Interviewer: What is the target, and where does the binder sit?

Designer: It is an acetyltransferase from Terriglobus roseus. The site is a sheet bearing acidic Glu81, Glu83 and Glu124, bordered by loops carrying Trp28, Ile75 and Tyr150. Every structure and outcome here is a model's prediction, plausible but unverified by experiment.

Interviewer: The target sequence is: MISIRPATPADVPAIQRITTASPTAPHWTTEQFRDSIAAPTTDSVQRIVLIAEGDESRVELEIDGFAVVSALVSIYPIEAELESIAVDPNHRGRGTGAALLQAVEDWLAALPSSGDAGTTLRLEVRTSNLPAIRLYRRSGFADVAIRPGYYANPLEDAIYMEKQIAPAMARTSDGLMHSKAPSAP

The starting minibinder, our initial parent sequence, is: RRFYVFDYDGRRFELEPSRDSFDPRRFPRDLDDSLRNGIYSYRARDEDGNLYKVYIDRDGRILRIRPI

Predicted complex (target, then binder):
């Protein structure tokens, strides 16, 4: 069972351990993660860091993975970006990436600023990162373009992908209280 | 011709140069797709050469700098 929750400052060491193990993400600093976790919403940007935990990974300060997402909420329709997603190599193959991505989409769908138009979620991915590309395509992302030479160290093209995230079901403040109680989303 | 932005900690990032000085027939047509709502995105490099993405609004305000 994979549990997804917002990160707290106590998670930063575990996030850093996963990032340091990644060949492609050496420049996220401790302060950048702390700011992303502790930063309040601004007029323009809302952010969240999400943590994946499994039963095994609840042993003392371990996590299975994380995701970072930001939304530009000063514009309408909202545009958002999946800034990072990573899974602990020791916990791959268990659906952790898909669970994190679903939680990102749920968070975006629930943003009050999304209104009736919802949110466009964007990402870039190295063309060599076939597991991630497969995850994104299965999740309904569409390939939009290639960005030549987008990445460095090593130099590599990116696939630019998008997905439209529908807004959460319209809130009712009164009469329809029990149709969707805890069984959805 | 060169543009710099600074994060909260004062770290300097050099934005990729405009195409206007050199390659008038080549602007990667989809690289700045965020123009749809008056938000522009750019690649940028810190002093060590690490890559970042920078979002800037039409008033020149920096909305986000994040690692690539």
């Amino acid at each position: 069972m994979i549990s997804i929750r917002p990160a707290t400052p106590a998670d930063v060491p575990a996030i850093q351990r996963i990032t340091t193990a990644s060949p492609t993400a050496p420049h996220w600093t401790t302060e950048q993660f702390r700011d992303s976790i502790a930063a309040p919403t601004t007029d323009s940007v809302q952010r969240i860091v999400l943590i994946a935990e499994g039963d095994e990974s609840r042993v003392e300060l371990e996590i299975d993975g994380f995701a970072v997402v930001s939304a530009l909420v000063s514009i309408y329709p909202i545009e958002a970006e999946l800034e990072s997603i990573a899974v602990d190599p020791n916990h791959r193959g268990r659906g952790t990436g898909a669970a994190l991505l679903q939680a990102v989409e749920d968070w975006l769908a629930a943003l009050p600023s999304s209104g009736d138009a919802g949110t466009t979620l964007r990402l870039e991915v190295r063309t060599s990162n076939l597991p991630a590309i497969r995850l994104y395509r299965r999740s309904g992302f569409a390939d939009v373009a290639i960005r030549p030479g987008y990445y460095a160290n090593p130099l590599e093209d990116a696939i630019y992908m998008e997905k439209q995230i529908a807004p959460a079901m319209a809130r009712t403040s009164d009469g329809l209280m029990h149709s969707k109680a805890p069984s959805a989303p | 011709r060169r543009f710099y932005v600074f994060d909260y900690d004062g770290r300097r990032f050099e934005l990729e140069p405009s195409r206007d000085s050199f390659d008038p027939r080549r602007f990667p047509r989809d690289l700045d797709d965020s123009l749809r709502n008056g938000i522009y995105s750019y690649r940028a490099r810190d002093e060590d050469g690490n890559l970042y993405k920078v979002y800037i609004d039409r008033d020149g305000r920096i909305l986000r700098i994040r690692p690539i």

All substitutions are in the binder. Lys53 pairs with target Glu81 and Glu124, and Pro67 rests against target His27, Trp28 and Gln32. Does Lys53→Tyr/Pro67→Leu improve predicted affinity?

Designer: No, it drops sharply, and no reliable pose emerges. Losing the lysine's charge or the proline's compact fit could be responsible.

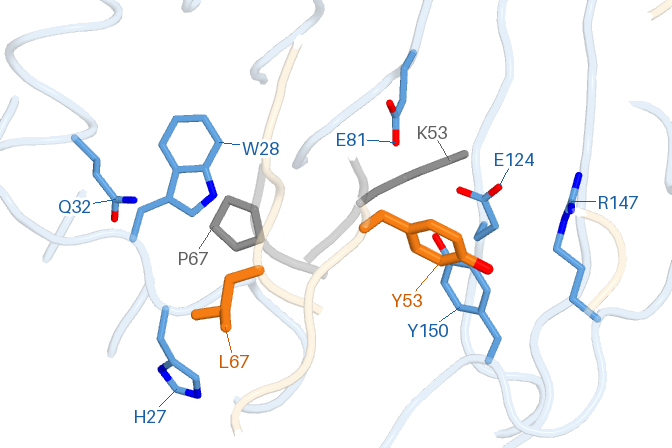
Lys53→Tyr/Pro67→Leu near target Trp28, Glu81 and Glu124, with old side chains gray, new ones orange and target residues blue. Here and below, any dashes link polar atoms that lie close in one sampled model; the discussion ignores those that don't recur across predictions.

Interviewer: Leu31 grazes target Arg147, Asn50 touches target His27, and Arg66 forms salt bridges with target Glu81 and Glu124. Leu31→Arg/Asn50→Asp/Arg66→Gln: keep, cut, or indifferent?

Designer: Cut; predicted binding is far worse, with no dependable placement. Neutral glutamine cannot form those salt bridges, though its companions may share the blame.

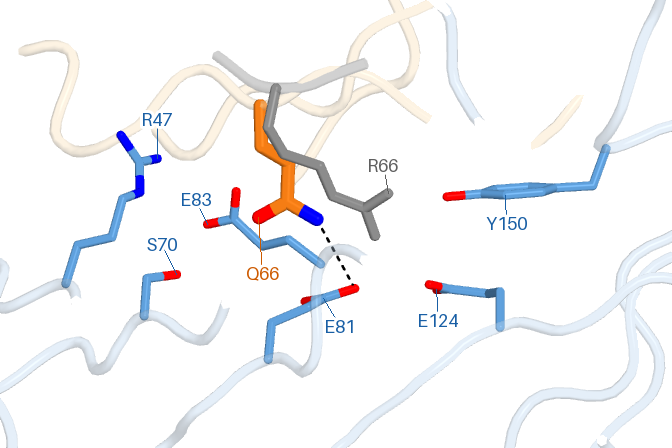
Arg66→Gln with target Glu81, Glu83 and Glu124.

Interviewer: Does Asp33→Gly/Leu51→Ile/Arg64→Phe/Pro67→Ala make a better or worse binder? Besides Pro67, it alters Asp33, which lacks stable contacts, Leu51, against target Tyr151 and Ala152, and Arg64, which pairs with target Glu83 beside target Arg47.

Designer: A much worse one, by prediction. The docking becomes uncertain; removing a positive charge from the acidic patch is one possible cause.

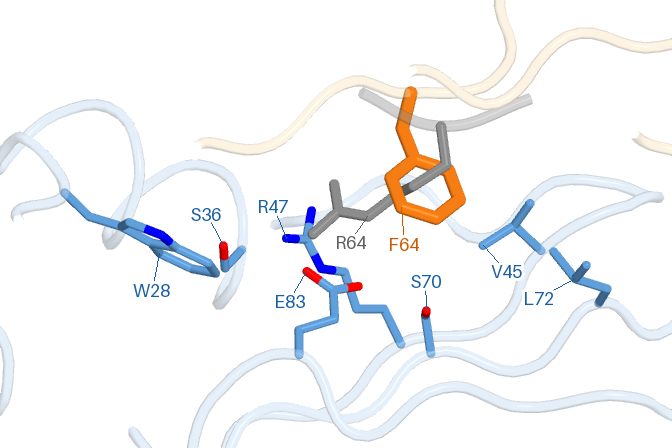
Arg64→Phe with target Arg47 and Glu83.

Interviewer: I'm considering ordering Asp9→Asn/Asp33→Asn/Arg64→Lys. Neither aspartate has a lasting contact, while Arg64 lies between target Glu83 and Arg47. Better or worse than the parent sequence?

Designer: Better; predicted binding improves, and this becomes the parent sequence. Lys64 pairs with target Glu81 and Glu83, hydrogen-bonds to target Ser70 and lies against target Val45 and Leu72. It seems to escape the arginine's repulsion, though shedding two negative charges may also help.

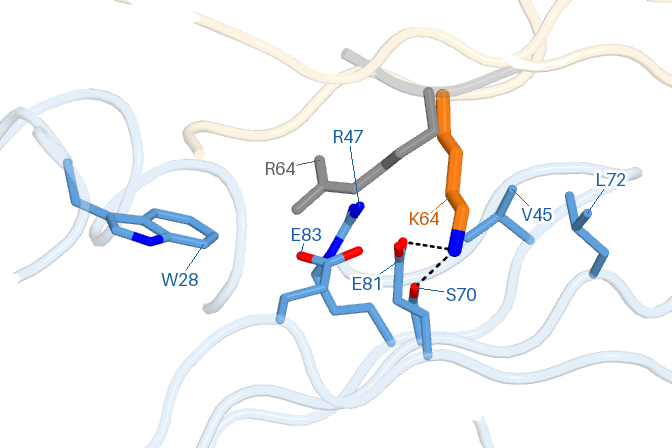
Arg64→Lys with target Arg47, Ser70, Glu81 and Glu83.

Interviewer: Asp32 skims target Arg147 and Tyr160, Arg66 holds its glutamates, and Ile68 leans on target Tyr150 and Tyr151. Does Asp32→Ser/Arg66→Tyr/Ile68→Ala raise affinity?

Designer: No, predicted affinity falls steeply, leaving no trustworthy pose. Sacrificing both salt bridges and hydrophobic bulk probably hurts.

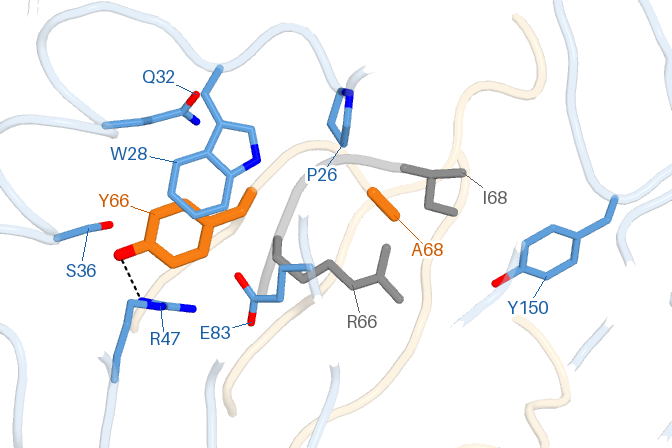
Arg66→Tyr/Ile68→Ala with target Trp28, Glu83 and Tyr150.

Interviewer: Your call on Asn33→Asp/Arg66→Tyr? Asn33 has no regular partner; Arg66 bridges target Glu81 and Glu124.

Designer: Cut; modelled binding worsens greatly. The binder docks differently, with Tyr66 against target Trp28 and Gln32 and hydrogen-bonded to target Ser36 and Arg47. Since Asp33 merely restores the starting residue, losing Arg66 is the likelier cause.

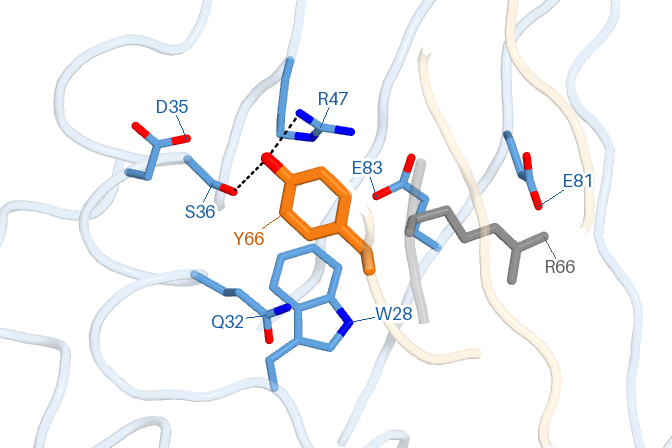
Arg66→Tyr with target Trp28, Gln32, Ser36 and Arg47.

Interviewer: Leu63 touches target Leu72, Lys64 and Arg66 engage the glutamates, and Pro67 meets target His27 and Trp28. How would you assess Leu63→Asn/Lys64→Glu/Arg66→Tyr/Pro67→Phe?

Designer: A far worse binder in the model, with no settled position. Two positive charges disappear, and Glu64 would presumably repel the acidic patch.

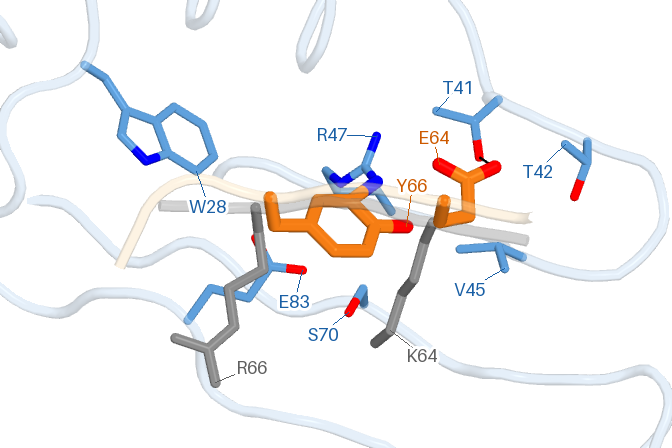
Lys64→Glu/Arg66→Tyr with target Trp28, Arg47 and Glu83.

Interviewer: Should I order Leu35→Met/Tyr55→Glu/Arg66→Met? Leu35 has no steady partner, Tyr55 touches target Leu72 and hydrogen-bonds to target Glu81, and Arg66 pairs with that glutamate too.

Designer: No, predicted binding drops. Met66 still lies against target Glu81 and Glu83 but forms no salt bridges, while Glu55 puts like charge beside target Glu81. Shape without the matching charge appears insufficient.

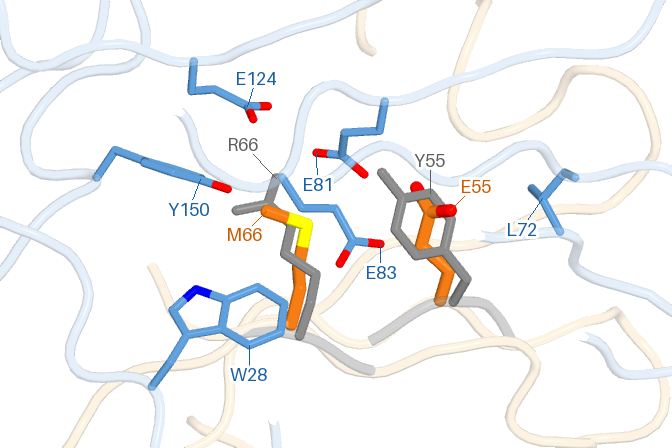
Tyr55→Glu/Arg66→Met with target Leu72, Glu81 and Glu83.

Interviewer: Arg43 hydrogen-bonds to the backbone of target Gly149 and Tyr150, Tyr52 to target Gln32, and Pro67 sits on target Trp28. Does Arg43→Trp/Tyr52→Ser/Pro67→Gln improve affinity?

Designer: No, predicted affinity plunges, and no credible complex forms. Several contacts are disturbed together, so I cannot single one out.

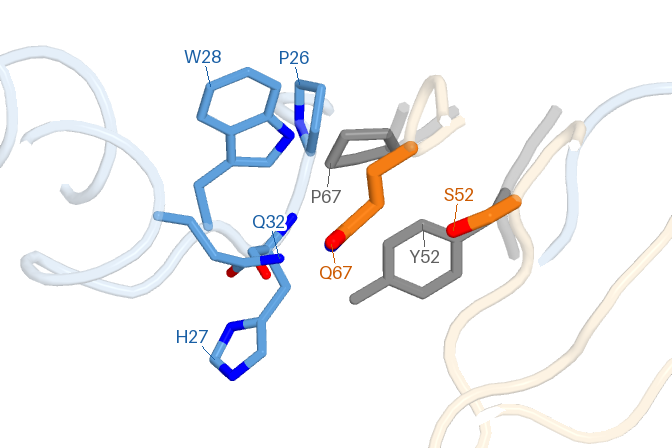
Tyr52→Ser/Pro67→Gln with target His27, Trp28 and Gln32.

Interviewer: Leu31 now rests on target Arg147, and Asn37 on target Ile75. Keep or cut Leu31→Val/Asn37→Lys?

Designer: Indifferent; predicted binding is flat, so the parent sequence stays. Val31 only brushes target Arg147 and Lys37 finds no stable partner, suggesting these contacts contribute little.

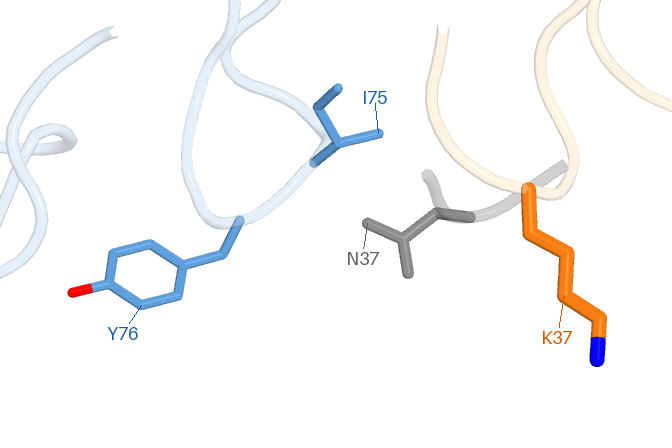
Asn37→Lys with target Ile75 and Tyr76.

Interviewer: Does Asp32→Thr/Arg43→Phe make a better or worse binder? Asp32 has only glancing contacts; Arg43 grips the target's Tyr150 loop.

Designer: Neither; it is predicted to stay comparable, and is not retained. Thr32 makes no lasting contact. Phe43 loses the backbone hydrogen bonds but still covers target Tyr150, which may be enough.

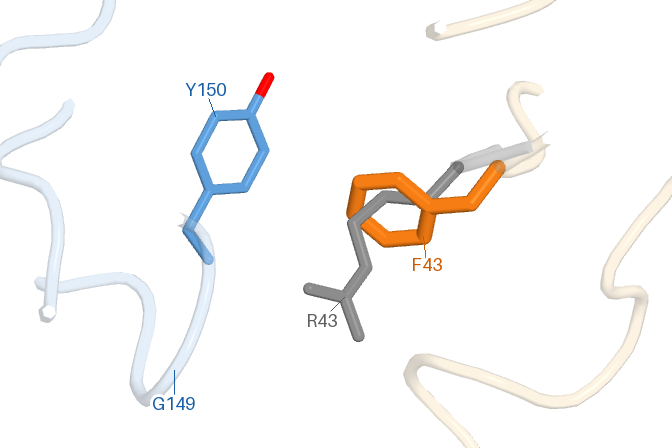
Arg43→Phe with target Gly149 and Tyr150.

Interviewer: What about ordering Leu31→Ile/Tyr55→Leu? The old residues touch target Arg147 and target Leu72 and Glu81, respectively.

Designer: Expected binding is about the same, so nothing changes. Ile31 loses contact, Leu55 just reaches target Leu72, and binder Lys53 settles against target Glu81. The tyrosine's hydrogen bond looks dispensable.

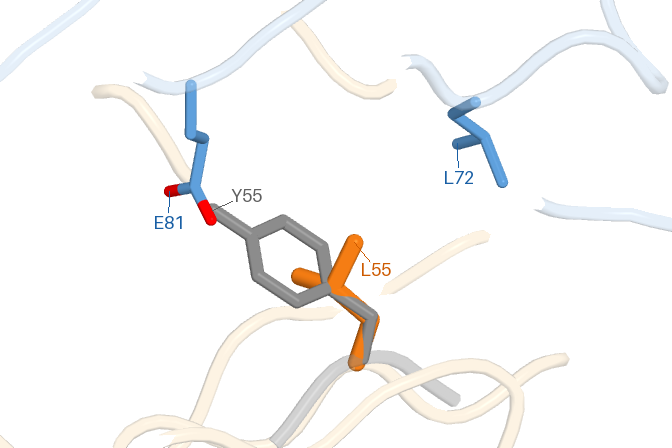
Tyr55→Leu with target Leu72 and Glu81.

Interviewer: Does Leu31→Val/Asn37→Lys/Tyr52→Gln improve affinity? It revisits the contacts with target Arg147 and Ile75, plus Tyr52's hydrogen bond to target Gln32.

Designer: No, predicted affinity is steady, and the parent sequence stands. Val31 and Lys37 only skim the target. Gln52 preserves the hydrogen bond, so the ring seems optional.

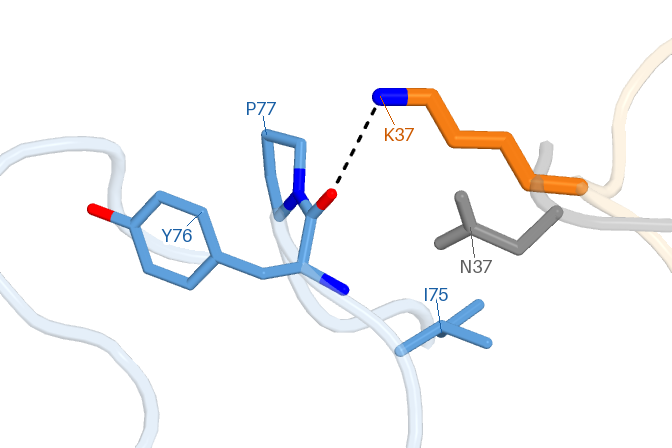
Asn37→Lys with target Ile75, Tyr76 and Pro77.

Interviewer: Arg11 grazes target Gln32, and Ser34 has no consistent contact. Your call on Arg11→Asn/Ser34→Leu?

Designer: Keep; predicted binding improves, giving a new parent sequence. Asn11 lightly touches target Glu31, and Leu34 brushes target Leu72, Ile75 and Glu79. The pose shifts: binder Asn9 hydrogen-bonds to target Asp35, Asn33 to target Pro77's backbone, and Phe27 meets target Arg147. That repositioning may explain the gain.

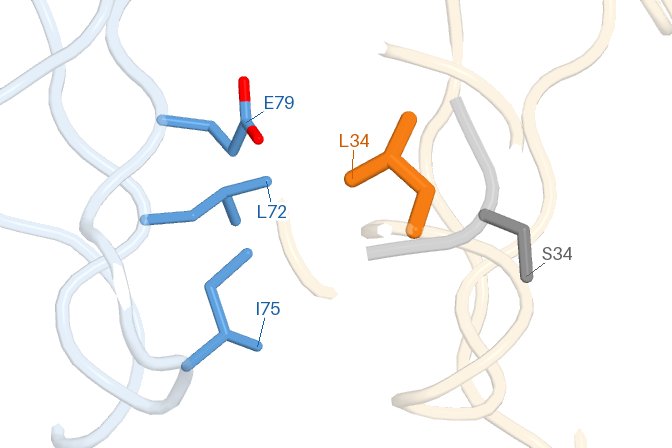
Ser34→Leu with target Leu72, Ile75 and Glu79, the old binder overlaid on the new pose.

Interviewer: Leu34 has those light contacts, Arg43 and Leu51 hold the target's Tyr150 loop, and Tyr52 bonds to target Gln32. How does Leu34→Lys/Arg43→Ser/Leu51→Glu/Tyr52→Phe compare?

Designer: A worse binder, by prediction. Lys34 and Ser43 lose contact, while Glu51 and Phe52 hardly reach the target. The pose moves and the newly gained contacts vanish, perhaps because that loop is left poorly covered.

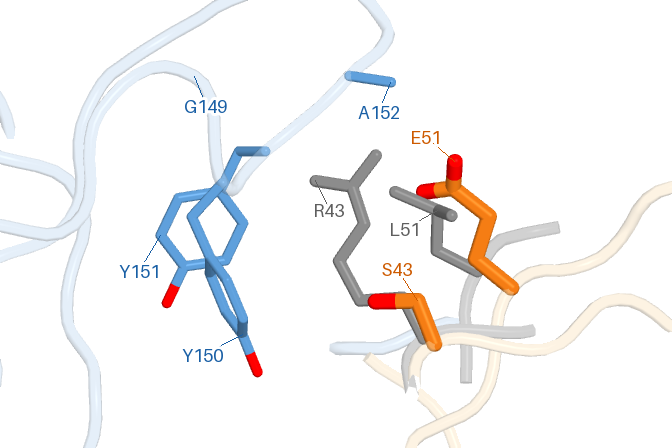
Arg43→Ser/Leu51→Glu with target Tyr150, Tyr151 and Ala152.

Interviewer: Is Arg43→Phe/Asn50→Ser/Arg66→Asp worth ordering? The old residues engage target Tyr150, His27 and the glutamates, respectively.

Designer: No, predicted binding is far worse, with no convincing pose. Phe43 is tolerated in another step, so suspicion falls mainly on Asp66, which would put an acid among acids.

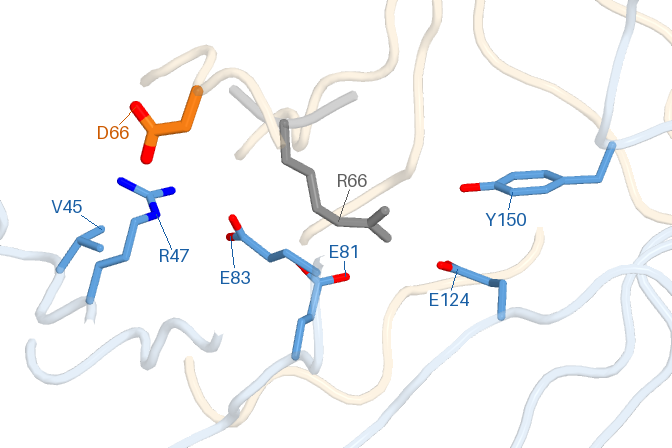
Arg66→Asp with target Glu81, Glu83 and Glu124, the variant overlaid on the earlier pose.

Interviewer: In this pose Asp30 hydrogen-bonds to target Tyr160, Tyr55 to target Glu81, and Leu31 and Asp32 lack steady partners. Does Asp30→Gly/Leu31→Val/Asp32→Gln/Tyr55→Leu improve affinity?

Designer: Yes, predicted affinity improves, making this the parent sequence. Gly30's backbone hydrogen-bonds to target Glu162, Val31 and Leu55 make faint contacts, and Gln32 stays free. Binder Asn11 also bonds to target Glu31. Removing two acids may ease the approach to an acidic surface, but no substitution is isolated.

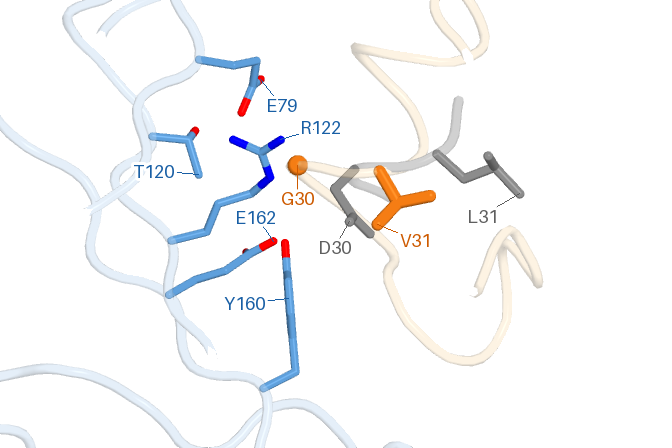
Asp30→Gly/Leu31→Val with target Tyr160 and Glu162.

Interviewer: Leu55 brushes target Leu72 and Arg122, Leu63 rests on target Leu72, and Pro67 on target Pro26, His27 and Trp28. Leu55→Phe/Leu63→Ile/Pro67→Tyr: keep, cut, or indifferent?

Designer: Cut; predicted binding worsens. Phe55 meets target Glu81, and Tyr67 keeps target His27 and Trp28 while bonding to target Gln32. But Ile63 sits loosely, and binder Asn9 releases target Glu31. The contacts do not clearly explain the decline.

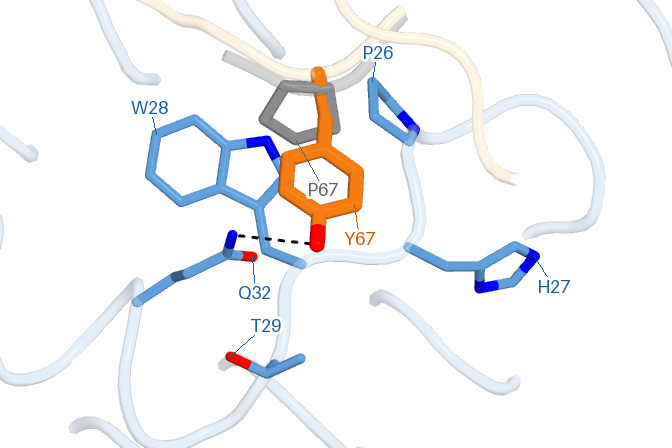
Pro67→Tyr with target Pro26, His27, Trp28 and Gln32.

Interviewer: Which design comes out best overall?

Designer: The one accumulating Asp9→Asn/Asp33→Asn/Arg64→Lys, Arg11→Asn/Ser34→Leu and Asp30→Gly/Leu31→Val/Asp32→Gln/Tyr55→Leu. It is predicted to bind far better than the start, with a confidently modelled interface.

Its sequence is: RRFYVFDYNGNRFELEPSRDSFDPRRFPRGVQNLLRNGIYSYRARDEDGNLYKVLIDRDGRILKIRPI

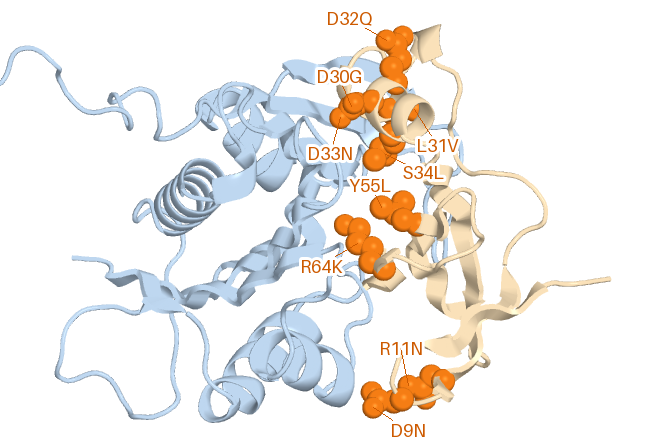
The final complex, target pale blue and binder pale orange, with side chains that differ from the start as orange spheres.

Interviewer: What does this target want from a binder?

Designer: The predictions favor positive charge facing target Glu81, Glu83 and Glu124, supplied by binder Lys53, Lys64 and Arg66, with the clearest evidence for Arg66. Around that center they favor nonpolar packing: Ile39 and Leu63 on target Leu72, Pro67 on target Trp28, and Leu51 and Ile68 along the target's Tyr150 loop, joined by a large residue at binder position 43.

At the rim, they favor neutral hydrogen-bonding partners for target acids: Asn9, Asn11, Asn33 and Gly30's backbone. Binder positions 31, 37, 52 and 55 allow some variety. They disfavor acids at binder positions 55, 64 and 66, and every variant replacing Arg66 or Pro67 fares worse, although always alongside other substitutions.